The target is isoform 2 of Meteorin, from tetrapods; the sequence used here may represent a single domain of it. The site is made up of a helix near the N-terminus, neighbouring strands and loops, and a loop near the C-terminus.

Target sequence: MLGACRPCSDAELLLAACTSDFVIHGTIHGVAHDTELQESVITVVVARVIRQTLPLFKEGSSEGQGRASIRTLLRCGVRPGPGSFLFMGWSRFGEAWLGCAPRFQEFSRVYSAALTTHLNPCEMALD

Starting design, a helical minibinder of 86 residues: NLLERYAKVIEGLDEESMKVLVEIIREATKSPNYKQAREALAEILVEILKNGGSPEEQLKYLKKNLEKFKEAIKKGKPFELAKFNQ

Folding the sequences together gives this model.
Amino acid sequence: MLGACRPCSDAELLLAACTSDFVIHGTIHGVAHDTELQESVITVVVARVIRQTLPLFKEGSSEGQGRASIRTLLRCGVRPGPGSFLFMGWSRFGEAWLGCAPRFQEFSRVYSAALTTHLNPCEMALD
Amino acid sequence: NLLERYAKVIEGLDEESMKVLVEIIREATKSPNYKQAREALAEILVEILKNGGSPEEQLKYLKKNLEKFKEAIKKGKPFELAKFNQ
């Protein structure tokens, strides 16, 4: 998943997890493309809110709850995919913007390696 | 943006300097004001990219900013960037 239309490196993932306005574990419900605004809107189903600075995301505890939108640039070509992701990014004018969105297993592996070498920039409760 | 700057700086740091940078980020994540912490981190990264310097100069700069950052957070004051050539 892309920040600025390229995959985030391991270093970028670790920094994004520690400094982003939100860190959300979830799945992709759908992606909508807006050619006028040159944006894509990712609709996510939120399994867990690990951190957020504004209340943009809510965990699903009943049917129909836990959906939220994350925006990115249209040219990045984001497509729906199965499985769970860790969505990380920035809040701008009350809207969520994508920074990095690795697969959850990929991030867990990166984070575990960083913990082992004491290079994790912060502590994360991934469970 | 911040992620790109971080990645570029990492490419140029030796291991000891990298550990100090990680400590700066750890202190920043303790801040109740994430925006202020991110701005301070961004300023440090910009100064390293602008000035370059030897590994010793970069390490010294990072250590100075770590101490200033800790002090600013502890006292609730705005962060003041250290001068690179000191």

All structures and binding effects here are computed predictions, not experimental findings. Each trial mutates the binder and is compared with the reference, the best design so far. A variant is carried forward only if it improves on that reference.

In trial 1, Glu4 goes to His and Thr29 to Val. Glu4, on helix 1, grazes target Arg6 and Glu12, while Thr29, on helix 2, rests on target Cys18 and Cys122. Predicted affinity falls far below the reference. The variant has no reliable pose, so contacts cannot show which mutation is responsible.

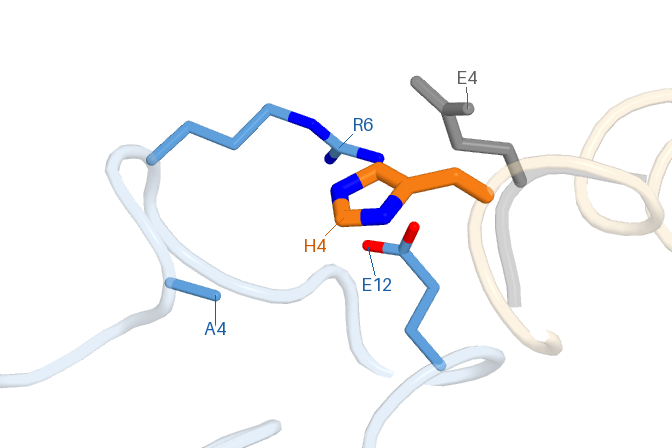
Glu4 to His near target Arg6 and Glu12, with the old side chain gray, the new one orange and target residues blue. These views use one predicted model apiece and draw its polar contacts as dashes; some don't hold up in repeat predictions, and the text doesn't count them.

Trial 2 pairs Tyr6 to Arg with Arg38 to Gln. Tyr6 lies against target Ala11 and Leu15. Arg38, on helix 3, touches target Thr19 and Trp90, hydrogen bonds to that threonine's backbone and forms a salt bridge with target Asp21. It would seem that the pair leaves predicted affinity much lower. No dependable pose emerges, plausibly because a nonpolar contact and a charge pair vanish together.

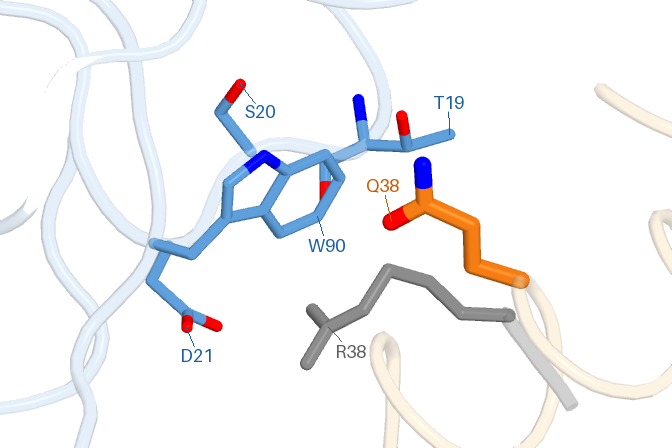
Arg38 to Gln, laid onto the reference pose near target Thr19, Asp21 and Trp90.

Trial 3 changes Ile10 to Phe and Met18 to Arg, where neither old residue has a steady target contact. Following these mutations, the modelled complex is far more stable, and it becomes the reference. Phe10 settles against target Leu119 and Arg18 brushes it, while binder Arg38 loses target Trp90. The larger aromatic side chain may reach a nonpolar surface that isoleucine misses, though its effect is not separated from that of Arg18.

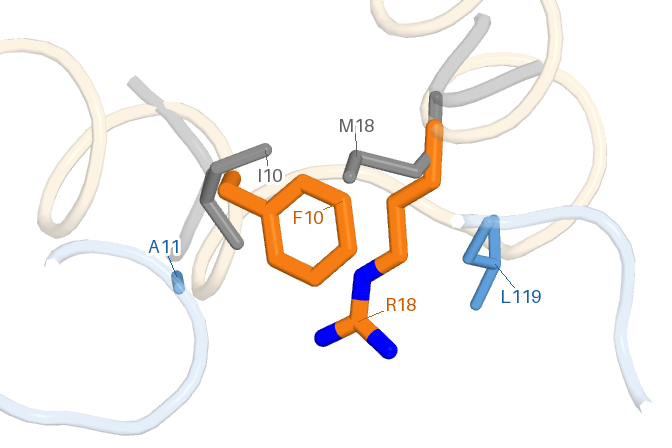
Ile10 to Phe and Met18 to Arg, with target Ala11 and Leu119.

Trial 4 takes Tyr6 to Trp and Phe10 back to Ile. The tyrosine covers target Ala11 and Leu15, and the phenylalanine target Leu119. The variant's computed affinity is greatly decreased, and its pose is uncertain. Undoing part of the previous change may contribute, as may the bulk of the indole ring.

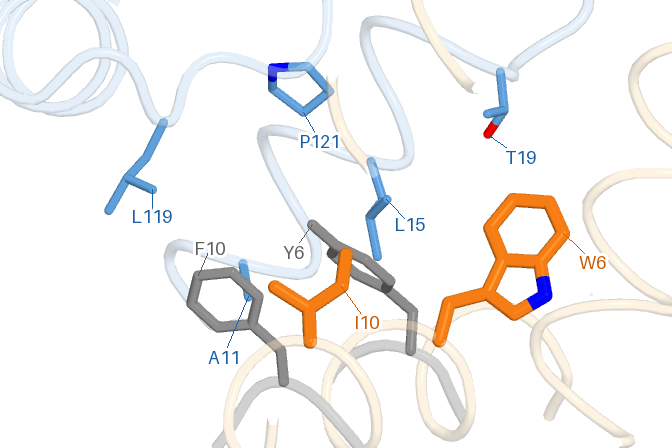
Tyr6 to Trp and Phe10 to Ile, with target Ala11, Leu15 and Leu119.

Trial 5 mutates Leu3 to Tyr and Ile25 to Tyr. Leu3 nestles among target Glu12, Leu15, Ala16 and Trp90, and Ile25 spans target Leu15 and Pro121. These mutations appear to leave expected affinity far lower. No pose can be trusted, but large rings with polar tips may fit poorly where aliphatic side chains sit closely.

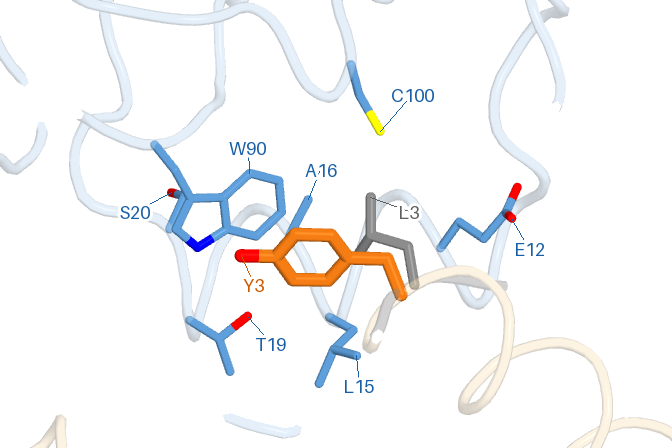
Leu3 to Tyr, laid onto the reference pose among target Glu12, Leu15, Ala16 and Trp90.

Trial 6 combines Ala7 to Glu with Arg26 to Gln. Ala7 sits against target Glu12, while Arg26 hydrogen bonds to target Asn120 and leans on target Pro121. The resulting complex is predicted to be much less stable. Gln26 keeps contact with both partners, but Glu7 brings a carboxylate close to that of target Glu12, so repulsion is a likely contributor.

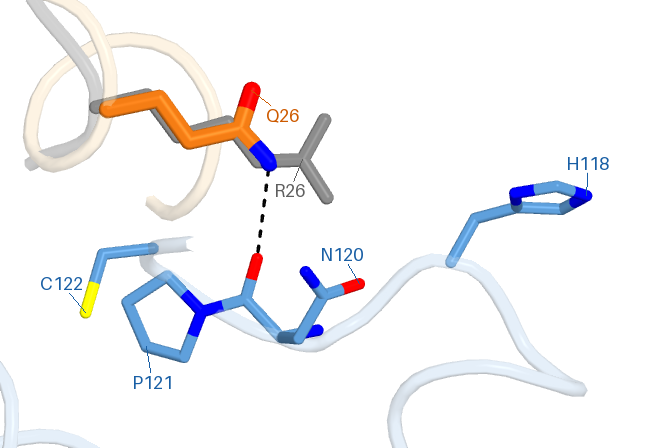
Arg26 to Gln beside target Asn120 and Pro121.

Trial 7 makes Tyr6 to Lys and Arg38 to Asp, replacing the ring on target Ala11 and Leu15 and the partner of target Thr19 and Asp21. Predicted affinity decreases relative to the reference. Both new residues only skim the target, and binder Leu2 and Ile25 lose target Leu15. Looser packing and an acid in place of the salt-bridging arginine probably both matter.

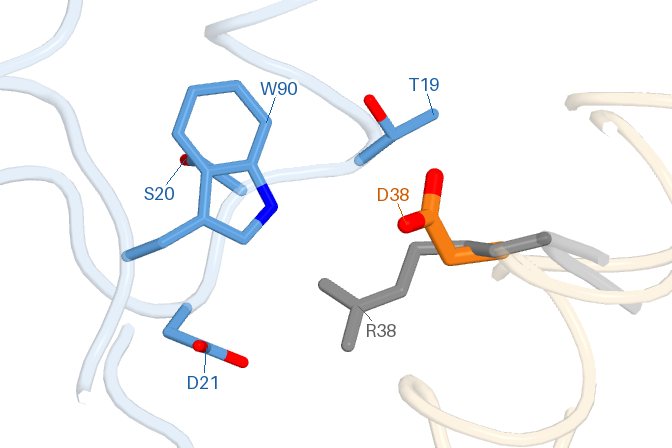
Arg38 to Asp, with target Thr19, Asp21 and Trp90.

Trial 8 changes Arg26 to Phe and Arg38 to Ala. The first arginine engages target Asn120 and Pro121, the second target Thr19 and Asp21. It would seem that computed affinity ends up much lower. There is no convincing pose, perhaps because polar contacts are removed from two parts of the site at once.

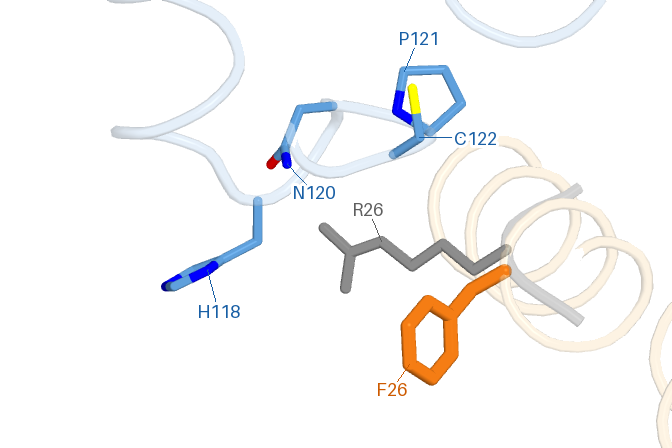
Arg26 to Phe, laid onto the reference pose by target Asn120 and Pro121.

Trial 9 tests Tyr6 to Phe and Arg26 to Leu. The old residues contact target Ala11 and Leu15, and target Asn120 and Pro121, respectively. Afterwards, the modelled complex is about equally stable. The pose differs, however: Phe6 now meets target Asn120 and Pro121, and Leu26 meets target Asp10 and Ala11. The tie therefore says little about whether these side chains suit the original arrangement.

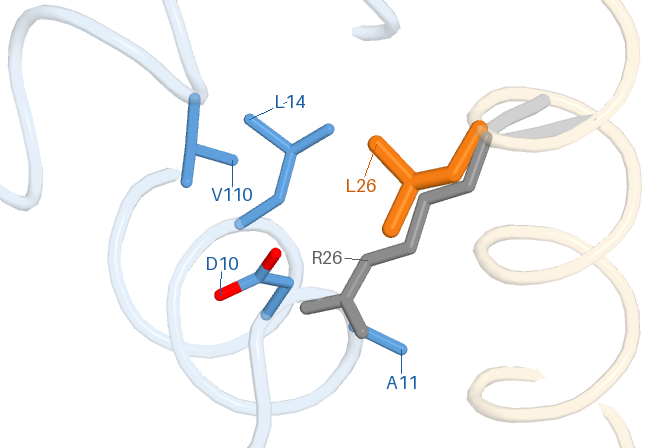
Arg26 to Leu near target Asp10 and Ala11, with the old binder laid onto the new pose.

Trial 10 introduces Leu3 to Lys and Glu4 to Lys. Leu3 touches target Glu12, Leu15, Ala16 and Trp90, and Glu4 brushes target Arg6 and Glu12. Predicted affinity drops sharply. Lys3 contacts only target Glu12 and Cys100, and Lys4 approaches the like charge of target Arg6. Lost nonpolar packing at position 3 is a plausible cause.

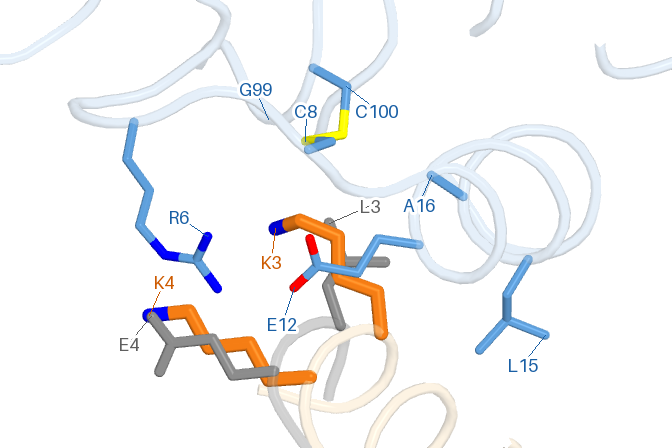
Leu3 to Lys and Glu4 to Lys, with target Arg6, Glu12, Leu15 and Cys100.

Trial 11 pairs Ile25 to Leu with Arg38 to Glu. Ile25 bridges target Leu15 and Pro121, and Arg38 holds target Thr19 and Asp21. The pair seems to leave modelled affinity lower. Leu25 keeps both contacts, but Glu38 finds no steady partner. Binder Leu2 also loses target Leu15, and binder Tyr34 its hydrogen bond to target Thr19. An acid is probably a poor match for target Asp21.

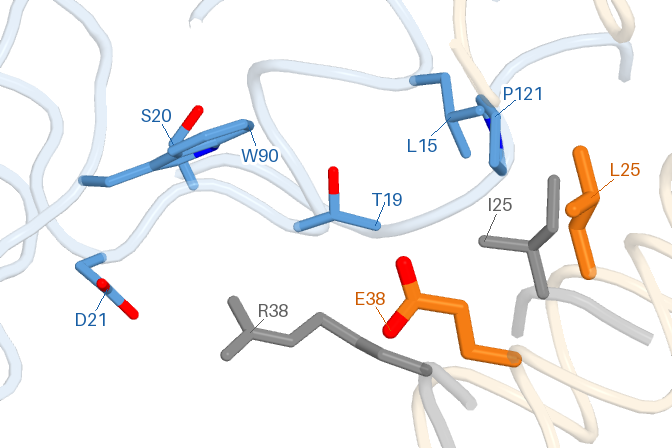
Ile25 to Leu and Arg38 to Glu, with target Leu15, Thr19, Asp21 and Pro121.

Trial 12 makes Glu4 to Arg and Arg38 to Met. Glu4 lightly touches target Arg6 and Glu12, and Arg38 bonds to target Thr19 and Asp21. Following these mutations, the complex is predicted to be more stable, and both are carried forward. The contacts do not explain this: Arg4 lies near the positive target Arg6, Met38 only grazes target Thr19, and binder Tyr34 loses its hold on that threonine.

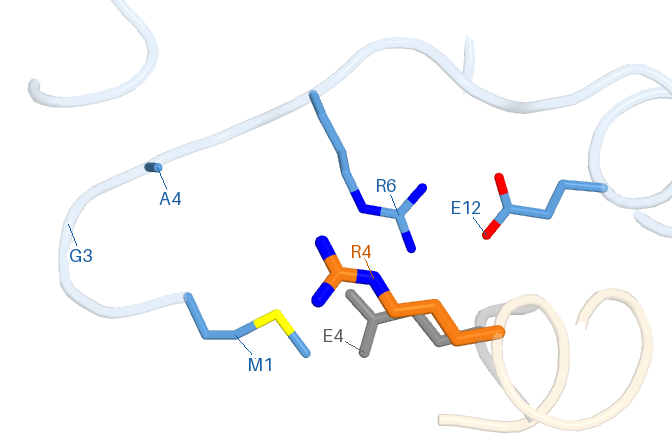
Glu4 to Arg near target Arg6 and Glu12.

Trial 13 changes Tyr6 to Gln and Val22 to Asn. Tyr6 lies on target Ala11 and Leu15, and Val22 on target Leu119. The variant's expected affinity is far below the reference. Gln6 hardly reaches target Leu15, while Asn22 and binder Phe10 shift from target Leu119 to Pro121. Polar amides are presumably poor covers for these two leucines.

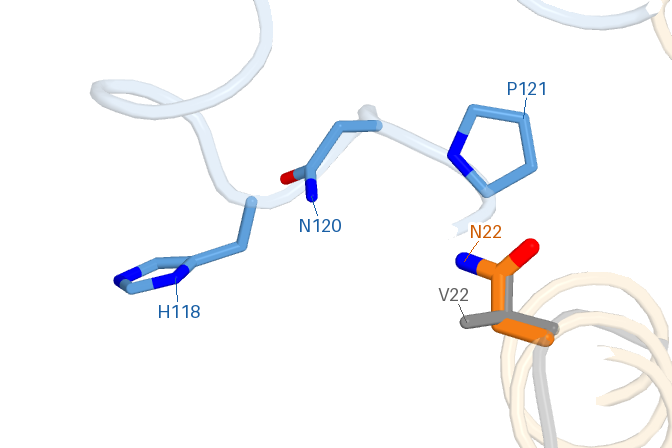
Val22 to Asn near target His118, Asn120 and Pro121, with the old binder laid onto the new pose.

Trial 14 takes Tyr34 to Met and Met38 back to Arg. Both old residues just brush target Thr19, and Tyr34 also target Cys18. It would seem that this leaves predicted affinity higher, and the variant becomes the reference. Met34 rests on target Thr19, and Arg38 regains its hydrogen bond to that residue's backbone, its contact with target Trp90 and its salt bridge to target Asp21. Together these probably outweigh the loosening of binder Phe10 from target Ala11 and Leu119.

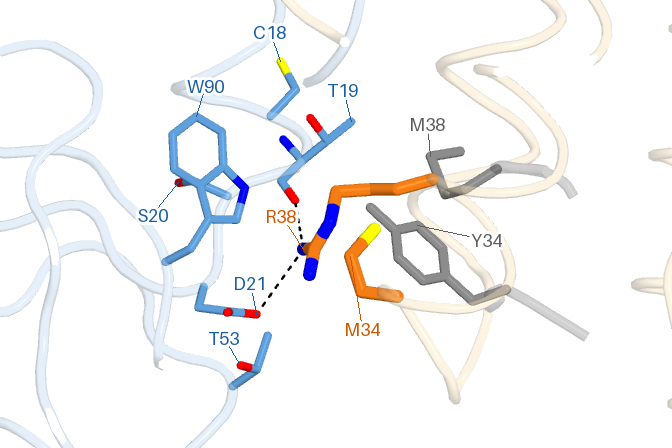
Met38 to Arg and Tyr34 to Met, with target Thr19, Asp21 and Trp90.

Trial 15 combines Thr29 to Val with Leu45 to Ile. Thr29 touches target Cys18, and Leu45 has no steady target contact. The modelled complex is about as stable as before. Val29 keeps the cysteine contact and Ile45 stays off the target, suggesting that the threonine hydroxyl is dispensable here.

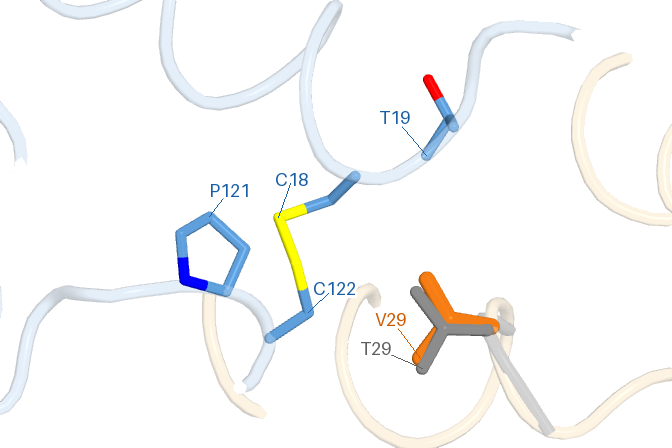
Thr29 to Val beside target Cys18 and Cys122.

Trial 16 mutates Phe10 to Val and Met34 to Leu. Phe10 now only skims target Ala11 and Leu119, and Met34 lies against target Thr19. Computed affinity roughly matches the reference. Val10 makes no lasting contact, while Leu34 takes over the methionine's role. The ring at position 10 apparently matters little in this background.

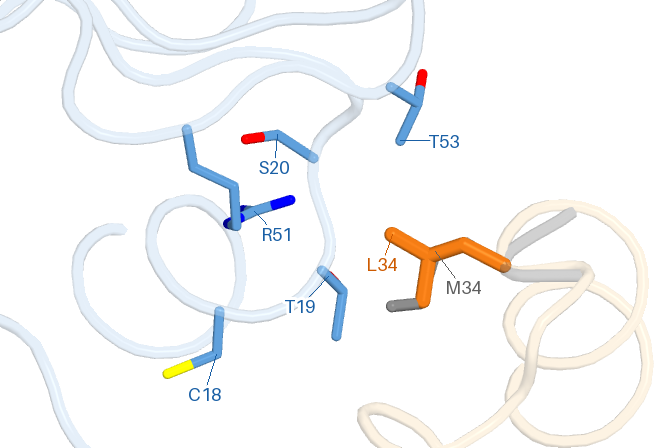
Met34 to Leu near target Cys18 and Thr19.

Trial 17 makes Lys19 to Ala and Ile25 to Arg. Lys19 grazes target Leu119, and Ile25 sits on target Leu15 and Pro121. The mutations appear to leave predicted affinity much lower. The binder adopts a different pose, with neither new residue steadily touching the target. A long, charged side chain at position 25 probably disrupts the nonpolar centre of the interface.

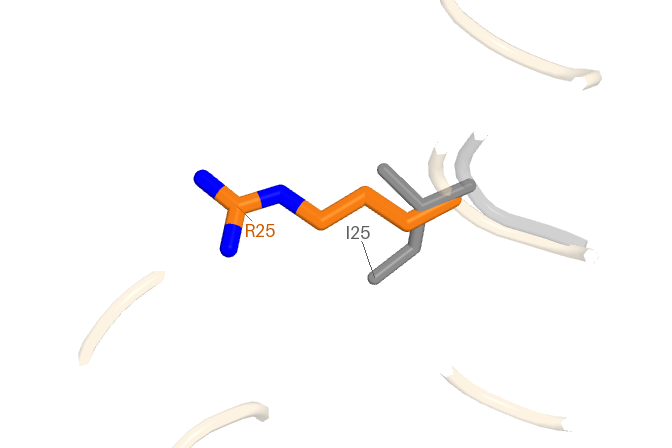
Ile25 to Arg, with the old binder laid onto the new pose and no target residue close enough to draw.

Trial 18 tests Arg4 to Lys and Thr29 to Val, whose old side chains neighbour target Arg6 and Cys18, respectively. Following these mutations, the computed complex is about equally stable. Lys4 touches target Arg6 despite their like charges, and Val29 stays on target Cys18. Keeping the charge at one position and the shape at the other seems sufficient.

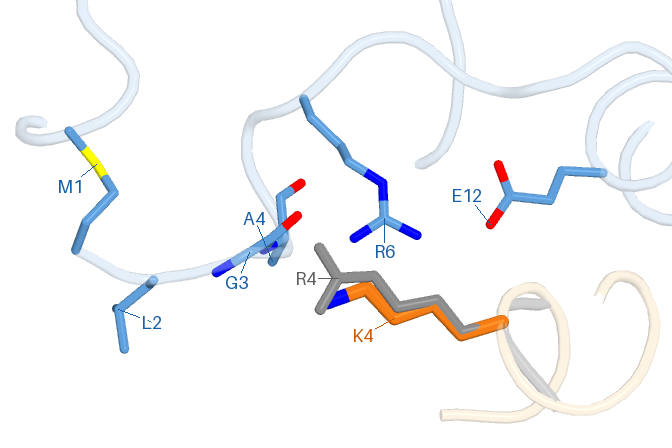
Arg4 to Lys near target Arg6 and Glu12.

Trial 19 changes Met34 to Phe and Arg38 to Lys. Both old residues contact target Thr19, and Arg38 also engages target Asp21 and Trp90. Predicted affinity decreases relative to the reference. Phe34 retains the threonine contact, but Lys38 makes neither the hydrogen bond nor the salt bridge. Lysine may lack the reach and the multiple donors of arginine's guanidinium group, although Phe34 could also contribute.

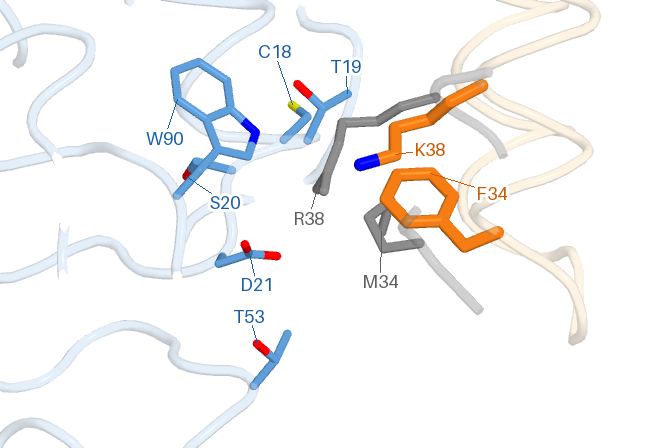
Arg38 to Lys and Met34 to Phe, with target Thr19, Asp21 and Trp90.

The best design overall comes from trial 14 and is predicted to bind far better than the start. It carries Glu4 to Arg, Ile10 to Phe, Met18 to Arg and Tyr34 to Met, and its interface is modelled with confidence.

Final sequence: NLLRRYAKVFEGLDEESRKVLVEIIREATKSPNMKQAREALAEILVEILKNGGSPEEQLKYLKKNLEKFKEAIKKGKPFELAKFNQ

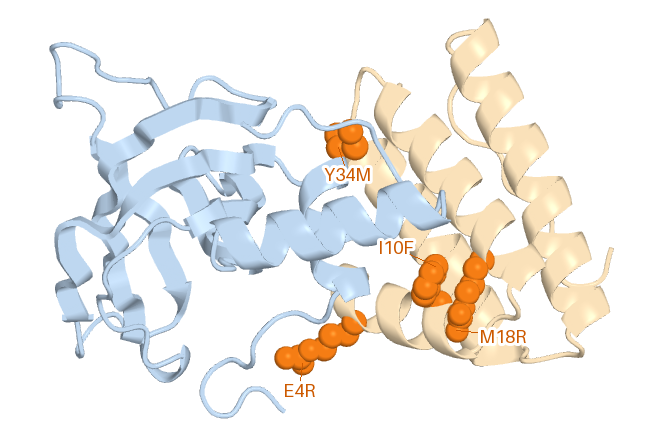
The whole final complex, with the target pale blue, the binder pale orange and side chains that differ from the start as orange spheres.

The predictions favor a nonpolar cluster around target Leu15, supplied by binder Leu2, Leu3, Tyr6, Ile25 and Leu41 and extended by binder Val22 onto target Leu119 and Pro121. Positions 3 and 25 do best with aliphatic side chains, and position 6 with tyrosine. Two binder arginines add polar contacts: Arg26 to target Asn120 and Glu123, and Arg38 to target Thr19 and Asp21, although methionine at 38 also appears in one improved variant.

There is more freedom elsewhere on the binder: Thr or Val at 29 against target Cys18, Met or Leu at 34 against target Thr19, and Arg or Lys at 4. Phe10 and Arg18 together bring the largest predicted gain, though neither has a firm target contact in the final model.

Because the mutations come in pairs, lessons about single positions remain inferences. With that caution, the predictions disfavor charged or large aromatic residues at 3 and 25, charged residues, glutamine or tryptophan at 6, asparagine at 22, and acids at 7 or 38, where they face target Glu12 and Asp21.